A lysine on a loop of the BRCT domain of yeast replication factor C subunit 1 stands out from its mostly nonpolar surroundings. That patch is our target site, and the binder is a nanobody. Every structure and outcome here comes from computation rather than measurement.

Target: GKPNCLLGLTIVFTGVLPTLERGASEALAKRYGARVTKSISSKTSVVVLGDEAGPKKLEKIKQLKIKAIDEEGFKQLIAGMPAEGGDGEAA

Starting nanobody: EVQLVESGGGLVQPGRSLTLSCAASGSGFRTYWMGWYRQAPGKQRELVAAIDIINTDYADSVKGRFTISRDNAKNSIYLQMNSLRPEDTALYYCARRWILGDEPDYWGQGTQVTVSS

Predicted structure:
Amino acid sequence: GKPNCLLGLTIVFTGVLPTLERGASEALAKRYGARVTKSISSKTSVVVLGDEAGPKKLEKIKQLKIKAIDEEGFKQLIAGMPAEGGDGEAA
Amino acid sequence: EVQLVESGGGLVQPGRSLTLSCAASGSGFRTYWMGWYRQAPGKQRELVAAIDIINTDYADSVKGRFTISRDNAKNSIYLQMNSLRPEDTALYYCARRWILGDEPDYWGQGTQVTVSS
């Protein structure tokens, strides 16, 4: 993934991801420039949603209309970004 | 690369039902927003229904009659269309938005729905 490709984003992880442990997923997001928070708010840019996320968190995502993706979408934000990173920039 | 293939369109009488399907291939299908649009002759394409991992949303003209759903195991979304009316006649498209995008970046070829008495 490109350095700072998540700069300016606030990400919340919730639920159980298929392959990434919570600490690893949060560290990876921070490594690429994201702010990671535990609470969902109007400042949240995207939620990375796993299985068995609590119903209260799901309702808040829906109420605030926060973009929700799964683990694959998170990996695409970092490693699988074909269109936005097409000119091969480096940090 | 994402490919979207619609199916299930046809000619039906008013008041009947149809189910549209959209099969997706490629990475990123279940991770993000997908939707159904329709375009009648001479009109602009309009959003009919949308789904992401959690949320659904509907155009006012179809609320209570249409239901969008997703089957993650089959990488597919569906549109159940009940109580069809002649004004629902259109070419129906499956579409996907990029994770951070505000507009669809991939479109299917479309499947025709014709509601005629």

Numbering runs sequentially along each chain, with no antibody scheme. In the binder's CDR1, R30 forms a salt bridge with target D70 and T31 touches G73. In CDR2, I53 rests on target A68, I69 and D70, and I54 on L58, K62 and A68. In CDR3, W98, I99 and L100 cover a surface that includes target L9, I69, L77 and M81, and the I99 backbone hydrogen-bonds to that lysine, K67.

All edits are to the binder. Each step starts from the best design so far, and only improvements are kept.

Do G to N at position 28 and I to E at position 99 affect binding?

Result: Not appreciably, in the prediction. N28 only grazes the target, while E99 gives up isoleucine's contacts with target K67, I69, G73 and L77. The binder shifts, and new CDR1 contacts with target E72 and A91 may compensate.

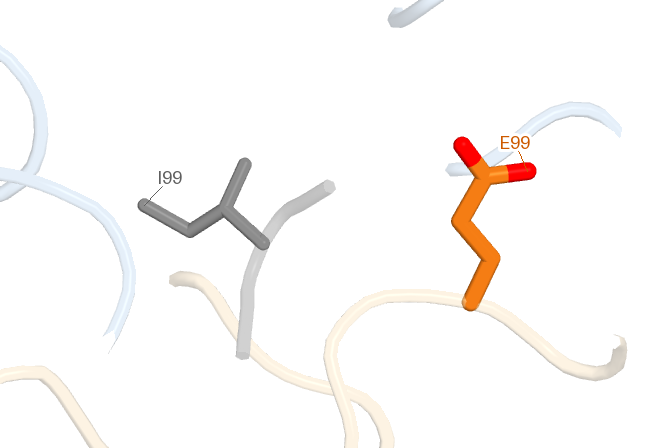
I to E at position 99, with the old binder overlaid on the new pose, the old side chain gray, the new orange, and no target residue (blue elsewhere) near enough to draw. Throughout, dashed lines are the polar contacts of just the one model drawn; the text follows the consensus of the predictions, so the two can differ.

Would I to V at position 53 and W to F at position 98 hurt binding?

Result: No, likely no real effect in the model. V53 keeps target A68 and I69 but loses D70, and F98 trades Q76, M81 and P82 for L77. Both smaller side chains still find nonpolar partners in a shifted pose.

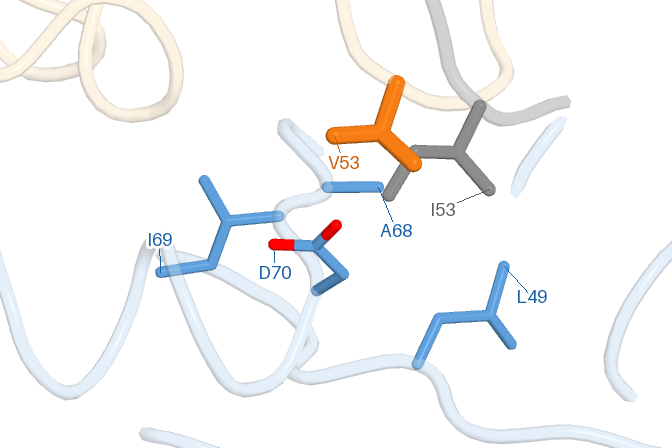
I to V at position 53, beside target L49, A68, I69 and D70.

Is I to N at position 54 bad news?

Result: Yes, predicted binding suffers. Isoleucine lies against target L58, K62 and A68, and with asparagine the binder cannot be placed reliably. A polar amide probably suits that surface poorly.

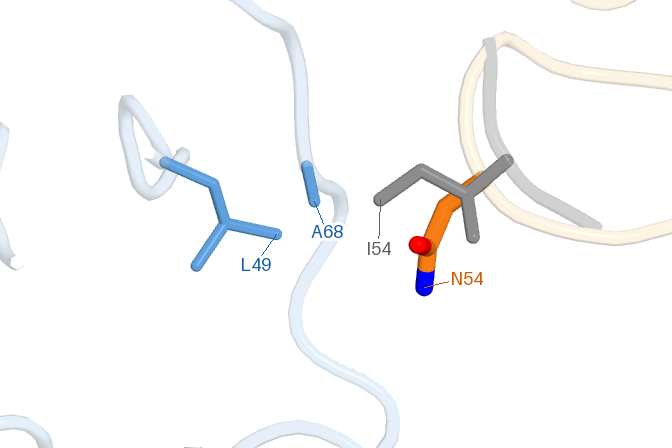
I to N at position 54, overlaid near target L49 and A68.

Where does T to V at position 31 belong: stronger, weaker or no change?

Result: No change is predicted. Threonine touches target G73, and valine adds Q76, L77 and M81. The pose moves and contacts slip elsewhere, perhaps cancelling any benefit.

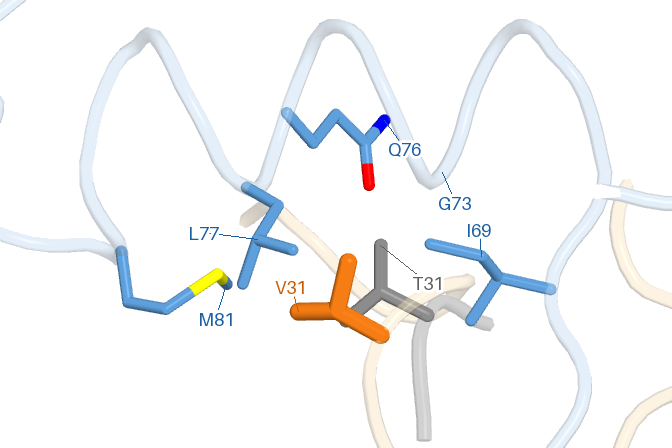
T to V at position 31, overlaid near target G73, Q76, L77 and M81.

Does N to W at position 55 affect binding?

Result: It seems to: predicted binding improves greatly, and the edit is kept. Asparagine only brushes the target, whereas tryptophan lies against I61, K62 and K65 and hydrogen-bonds to the I66 backbone. Its broad ring plausibly suits both the isoleucine and the lysines' hydrocarbon stems. Binder Y32 also gains hydrogen bonds to target D70 and G73.

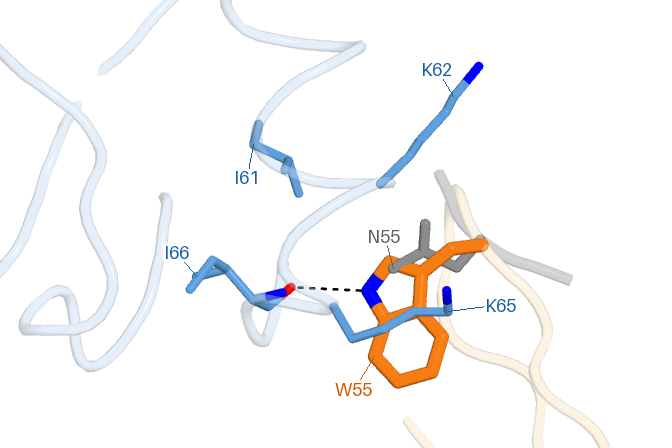
N to W at position 55, beside target I61, K62, K65 and I66.

Would D to F at position 52 and W to L at position 55 hurt?

Result: Yes, they are predicted to hurt badly. Beforehand, D52 and W55 hydrogen-bond to the target backbone at A68 and I66. Neither replacement side chain can do that, and no dependable pose emerges. Either edit could be responsible.

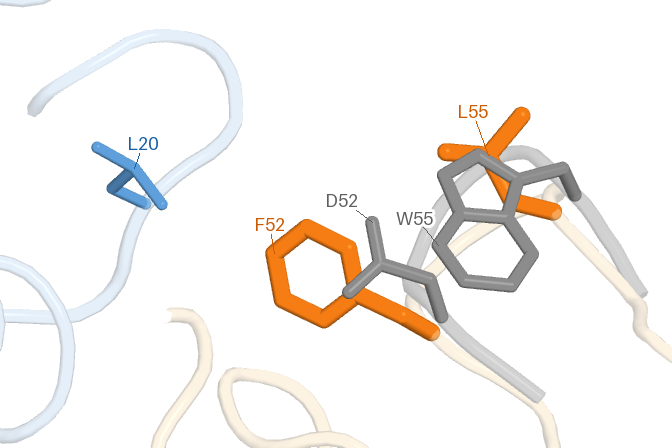
D to F at position 52 and W to L at position 55, overlaid near target L20.

Are I to N at position 99 and D to S at position 102 bad news?

Result: Yes, modelled binding suffers greatly. Position 99 loses target I69, G73 and L77, and position 102 loses a salt bridge to K67. The binder moves, leaving neither new residue a steady partner.

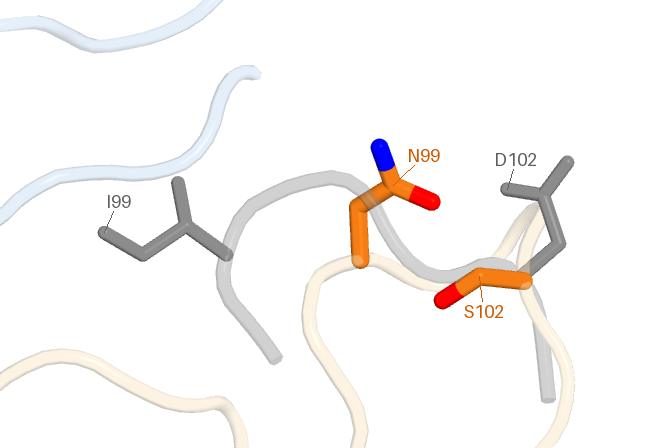
I to N at position 99 and D to S at position 102, overlaid, with no target residue in drawing range.

Which bin fits I to F at position 53: stronger, weaker or no change?

Result: Much weaker, by prediction. Isoleucine fits against target L49, A68 and I69, but phenylalanine leaves the pose uncertain. Since valine is tolerated in an earlier pair, the rigid ring may simply be too bulky.

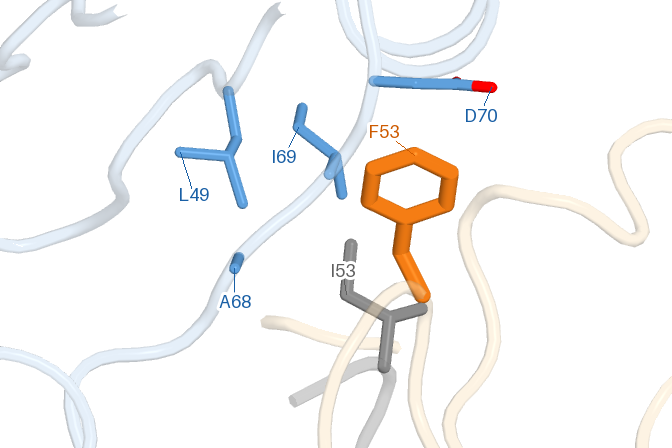
I to F at position 53, beside target L49, A68, I69 and D70.

Does I to N at position 99 affect binding on its own?

Result: It seems to: predicted binding weakens sharply. Asparagine abandons target I69, G73 and L77 for K67 and a hydrogen bond to the K65 backbone. Lost nonpolar packing is a likely cause, though the earlier tolerance of glutamate suggests that the cost depends on the rest of the binder.

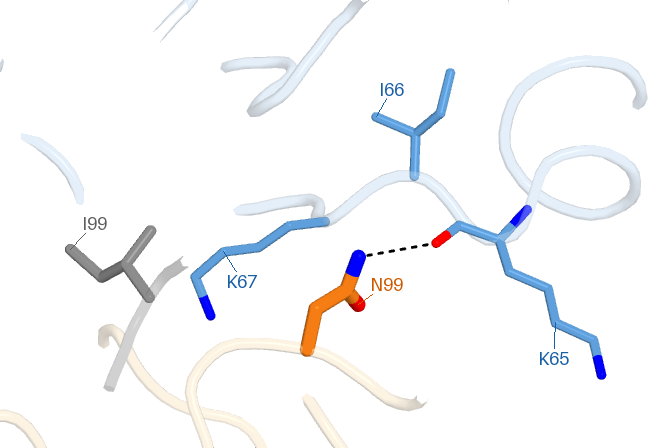
I to N at position 99, overlaid near target K65, I66 and K67.

Would R to K at position 30 hurt how the binder sticks?

Result: No, it is actually expected to help, and it carries forward. Lysine preserves the salt bridge to target D70 and adds contact with E72, so its flexible chain may fit this acidic spot better. Binder W98 also gains target Q76, and the I99 backbone bonds to K67 again.

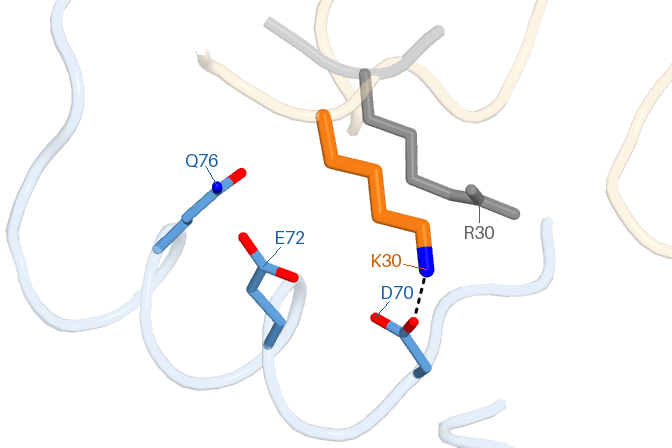
R to K at position 30, beside target D70, E72 and Q76.

Are W to N at position 55 and R to A at position 97 bad news?

Result: Yes, computed binding falls steeply. N55 retains target K65 and the hydrogen bond to I66, but loses I61 and K62 as the pose changes. Position 97 has no stable target contact either way, which points to the missing ring, though an indirect role for R97 remains possible.

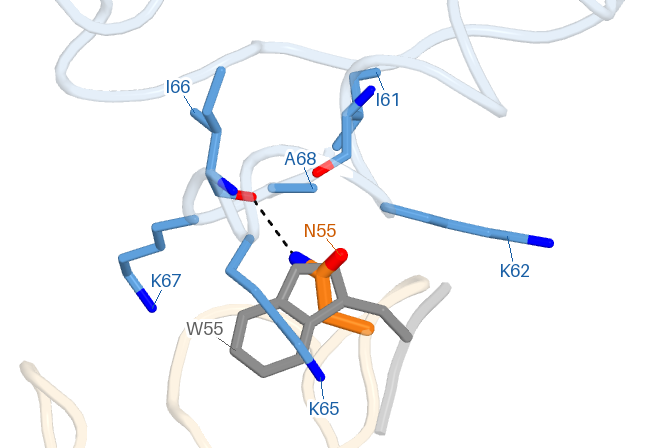
W to N at position 55, beside target I61, K62, K65 and I66.

Where do I to M at position 53 and L to I at position 100 belong: stronger, weaker or no change?

Result: Stronger, in the prediction, and both are kept. M53 holds target A68 and I69 and exchanges L49 for D70, while I100 keeps leucine's partners, L9 and L77. The binder resettles: its Y32 leaves target D70, and its D52 and T31 engage K67 through a salt bridge and a backbone hydrogen bond. Neither edit can take sole credit.

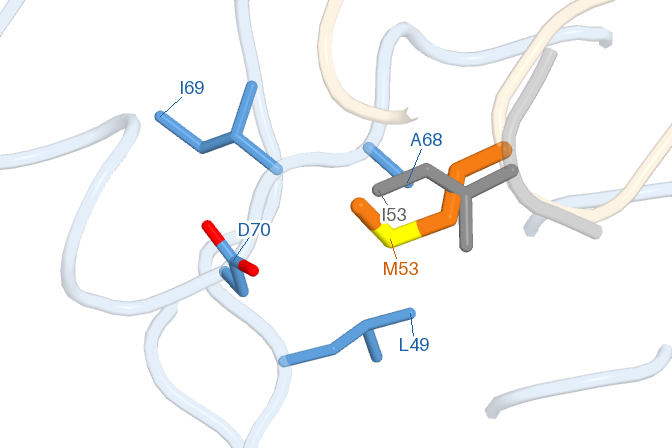
I to M at position 53, beside target L49, A68, I69 and D70.

Does I to D at position 54 affect binding?

Result: It seems to: modelled binding weakens greatly. I54 now nestles against target L49, I61 and K62, and aspartate yields no trustworthy pose. Burying a charge is costly, and together with the asparagine result, this suggests a need for a nonpolar side chain.

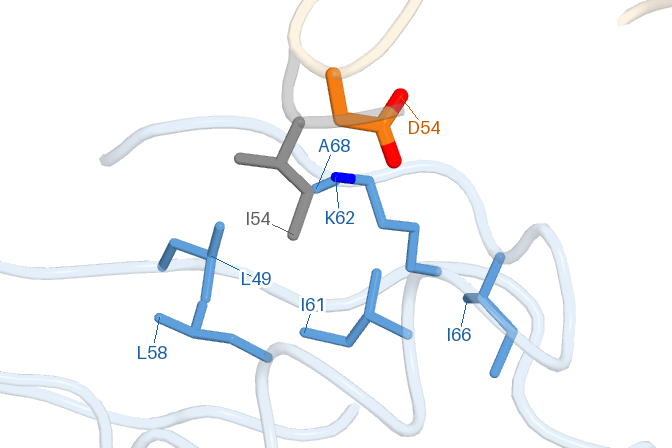
I to D at position 54, beside target L49, L58, I61 and K62.

Would T to L at position 31 and I to G at position 99 hurt?

Result: Yes, a large loss is predicted. L31 keeps its backbone bond to target K67 and adds I69 and G73, but G99 has no side chain to cover I69, Q76 and L77. Glycine may also loosen the loop, although the pairing leaves the cause open.

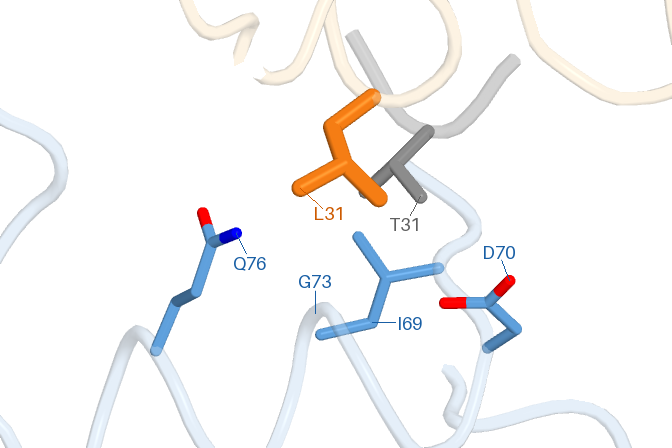
T to L at position 31, beside target I69, D70, G73 and Q76.

Are W to N at position 55 and I to L at position 99 bad news?

Result: Yes, predicted binding suffers heavily. L99 keeps isoleucine's partners and adds target G73, whereas N55 holds only K62. The binder's K30 also loses its salt bridge. Removing tryptophan looks the likelier cause, but leucine is not tested alone.

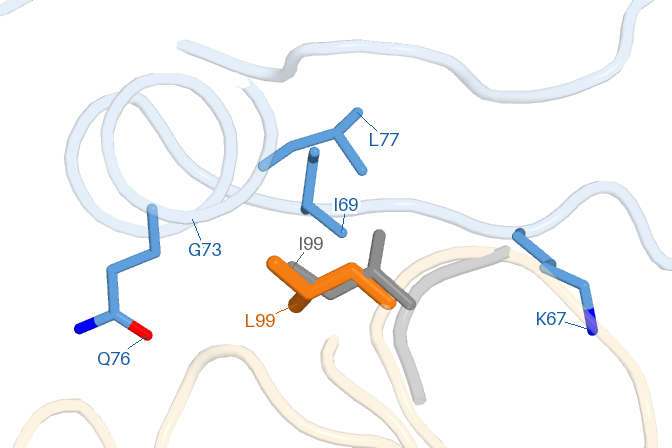
I to L at position 99, beside target I69, G73, Q76 and L77.

Which bin fits D to W at position 52: stronger, weaker or no change?

Result: Much weaker, in the model. Aspartate pairs with target K67 and hydrogen-bonds to the A68 backbone. Tryptophan does neither, merely skimming I66 and A68, and binder I54 loses target L49 and I61. A small acid appears to fit where a large ring cannot.

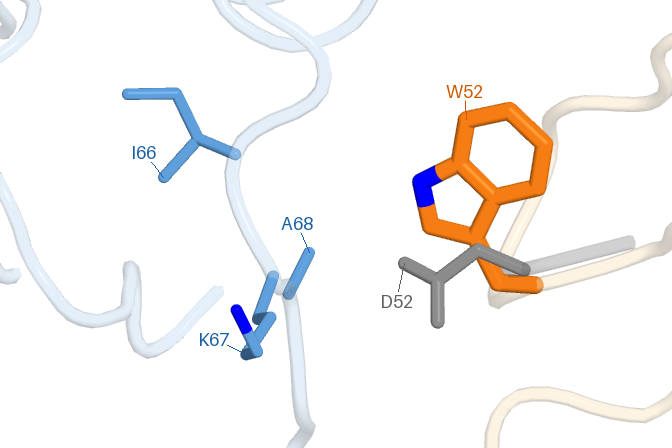
D to W at position 52, beside target I66, K67 and A68.

Does Y to H at position 32 affect binding?

Result: It doesn't appear to in the prediction, so tyrosine stays. By now Y32 only grazes target K67 and Q76, and histidine grazes K67, so there is probably little to lose.

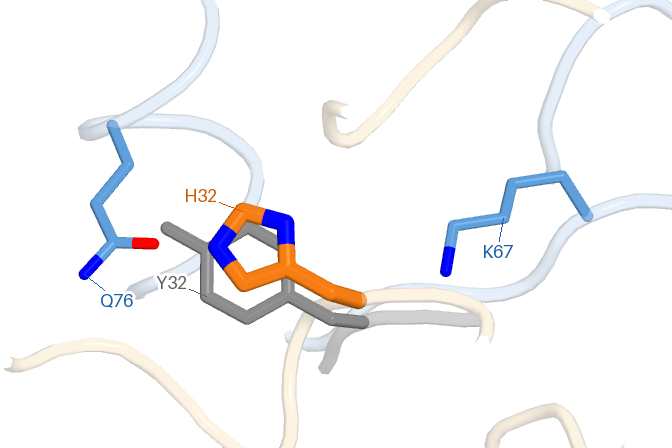
Y to H at position 32, beside target K67 and Q76.

Would W to Q at position 55 hurt?

Result: Yes, it is predicted to hurt a great deal. Glutamine keeps target K62 but loses I61, K65 and I66, including the hydrogen bond, and the binder shifts. This single edit supports the idea that a polar amide cannot replace the ring's broad surface.

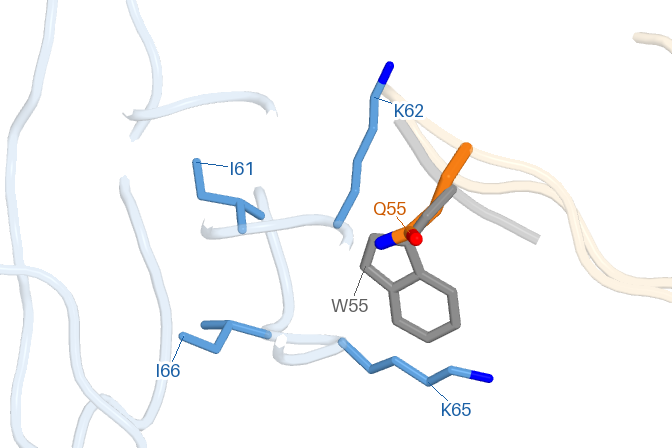
W to Q at position 55, beside target I61, K62, K65 and I66.

The best design overall carries R to K at position 30, I to M at position 53, N to W at position 55 and L to I at position 100. It is predicted to bind far better than the start, with a confidently modelled interface.

Final nanobody: EVQLVESGGGLVQPGRSLTLSCAASGSGFKTYWMGWYRQAPGKQRELVAAIDMIWTDYADSVKGRFTISRDNAKNSIYLQMNSLRPEDTALYYCARRWIIGDEPDYWGQGTQVTVSS

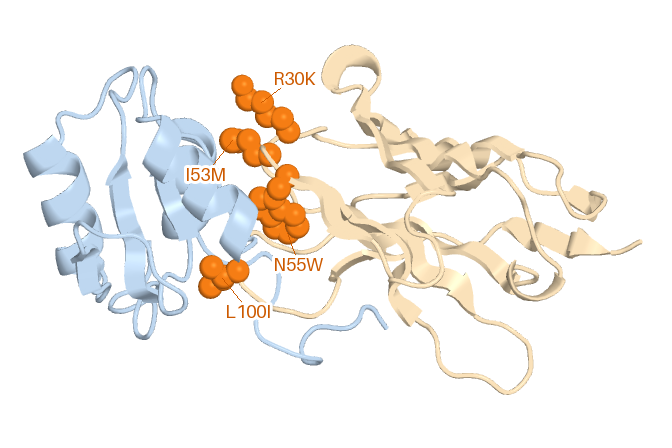
The final complex, with the target pale blue, the binder pale orange and side chains that differ from the start as orange spheres.

So what does this target want? Above all, the predictions favor tryptophan at binder position 55, spread across target I61, K62 and K65 and bonded to the I66 backbone. Beside it they favor nonpolar isoleucine at 54, a nonaromatic hydrophobic residue such as methionine at 53, and aspartate at 52 to meet target K67 and the A68 backbone. Lysine at binder position 30 suits the target's acidic D70 and E72. In CDR3, hydrophobic residues at 98, 99 and 100 cover the target surface around L9, I69, L77 and M81.

The predictions argue against bulky rings at 52 and 53, polar or charged residues at 54, and smaller replacements at 55. Once W55 is in place, they also favor keeping a substantial nonpolar side chain at 99.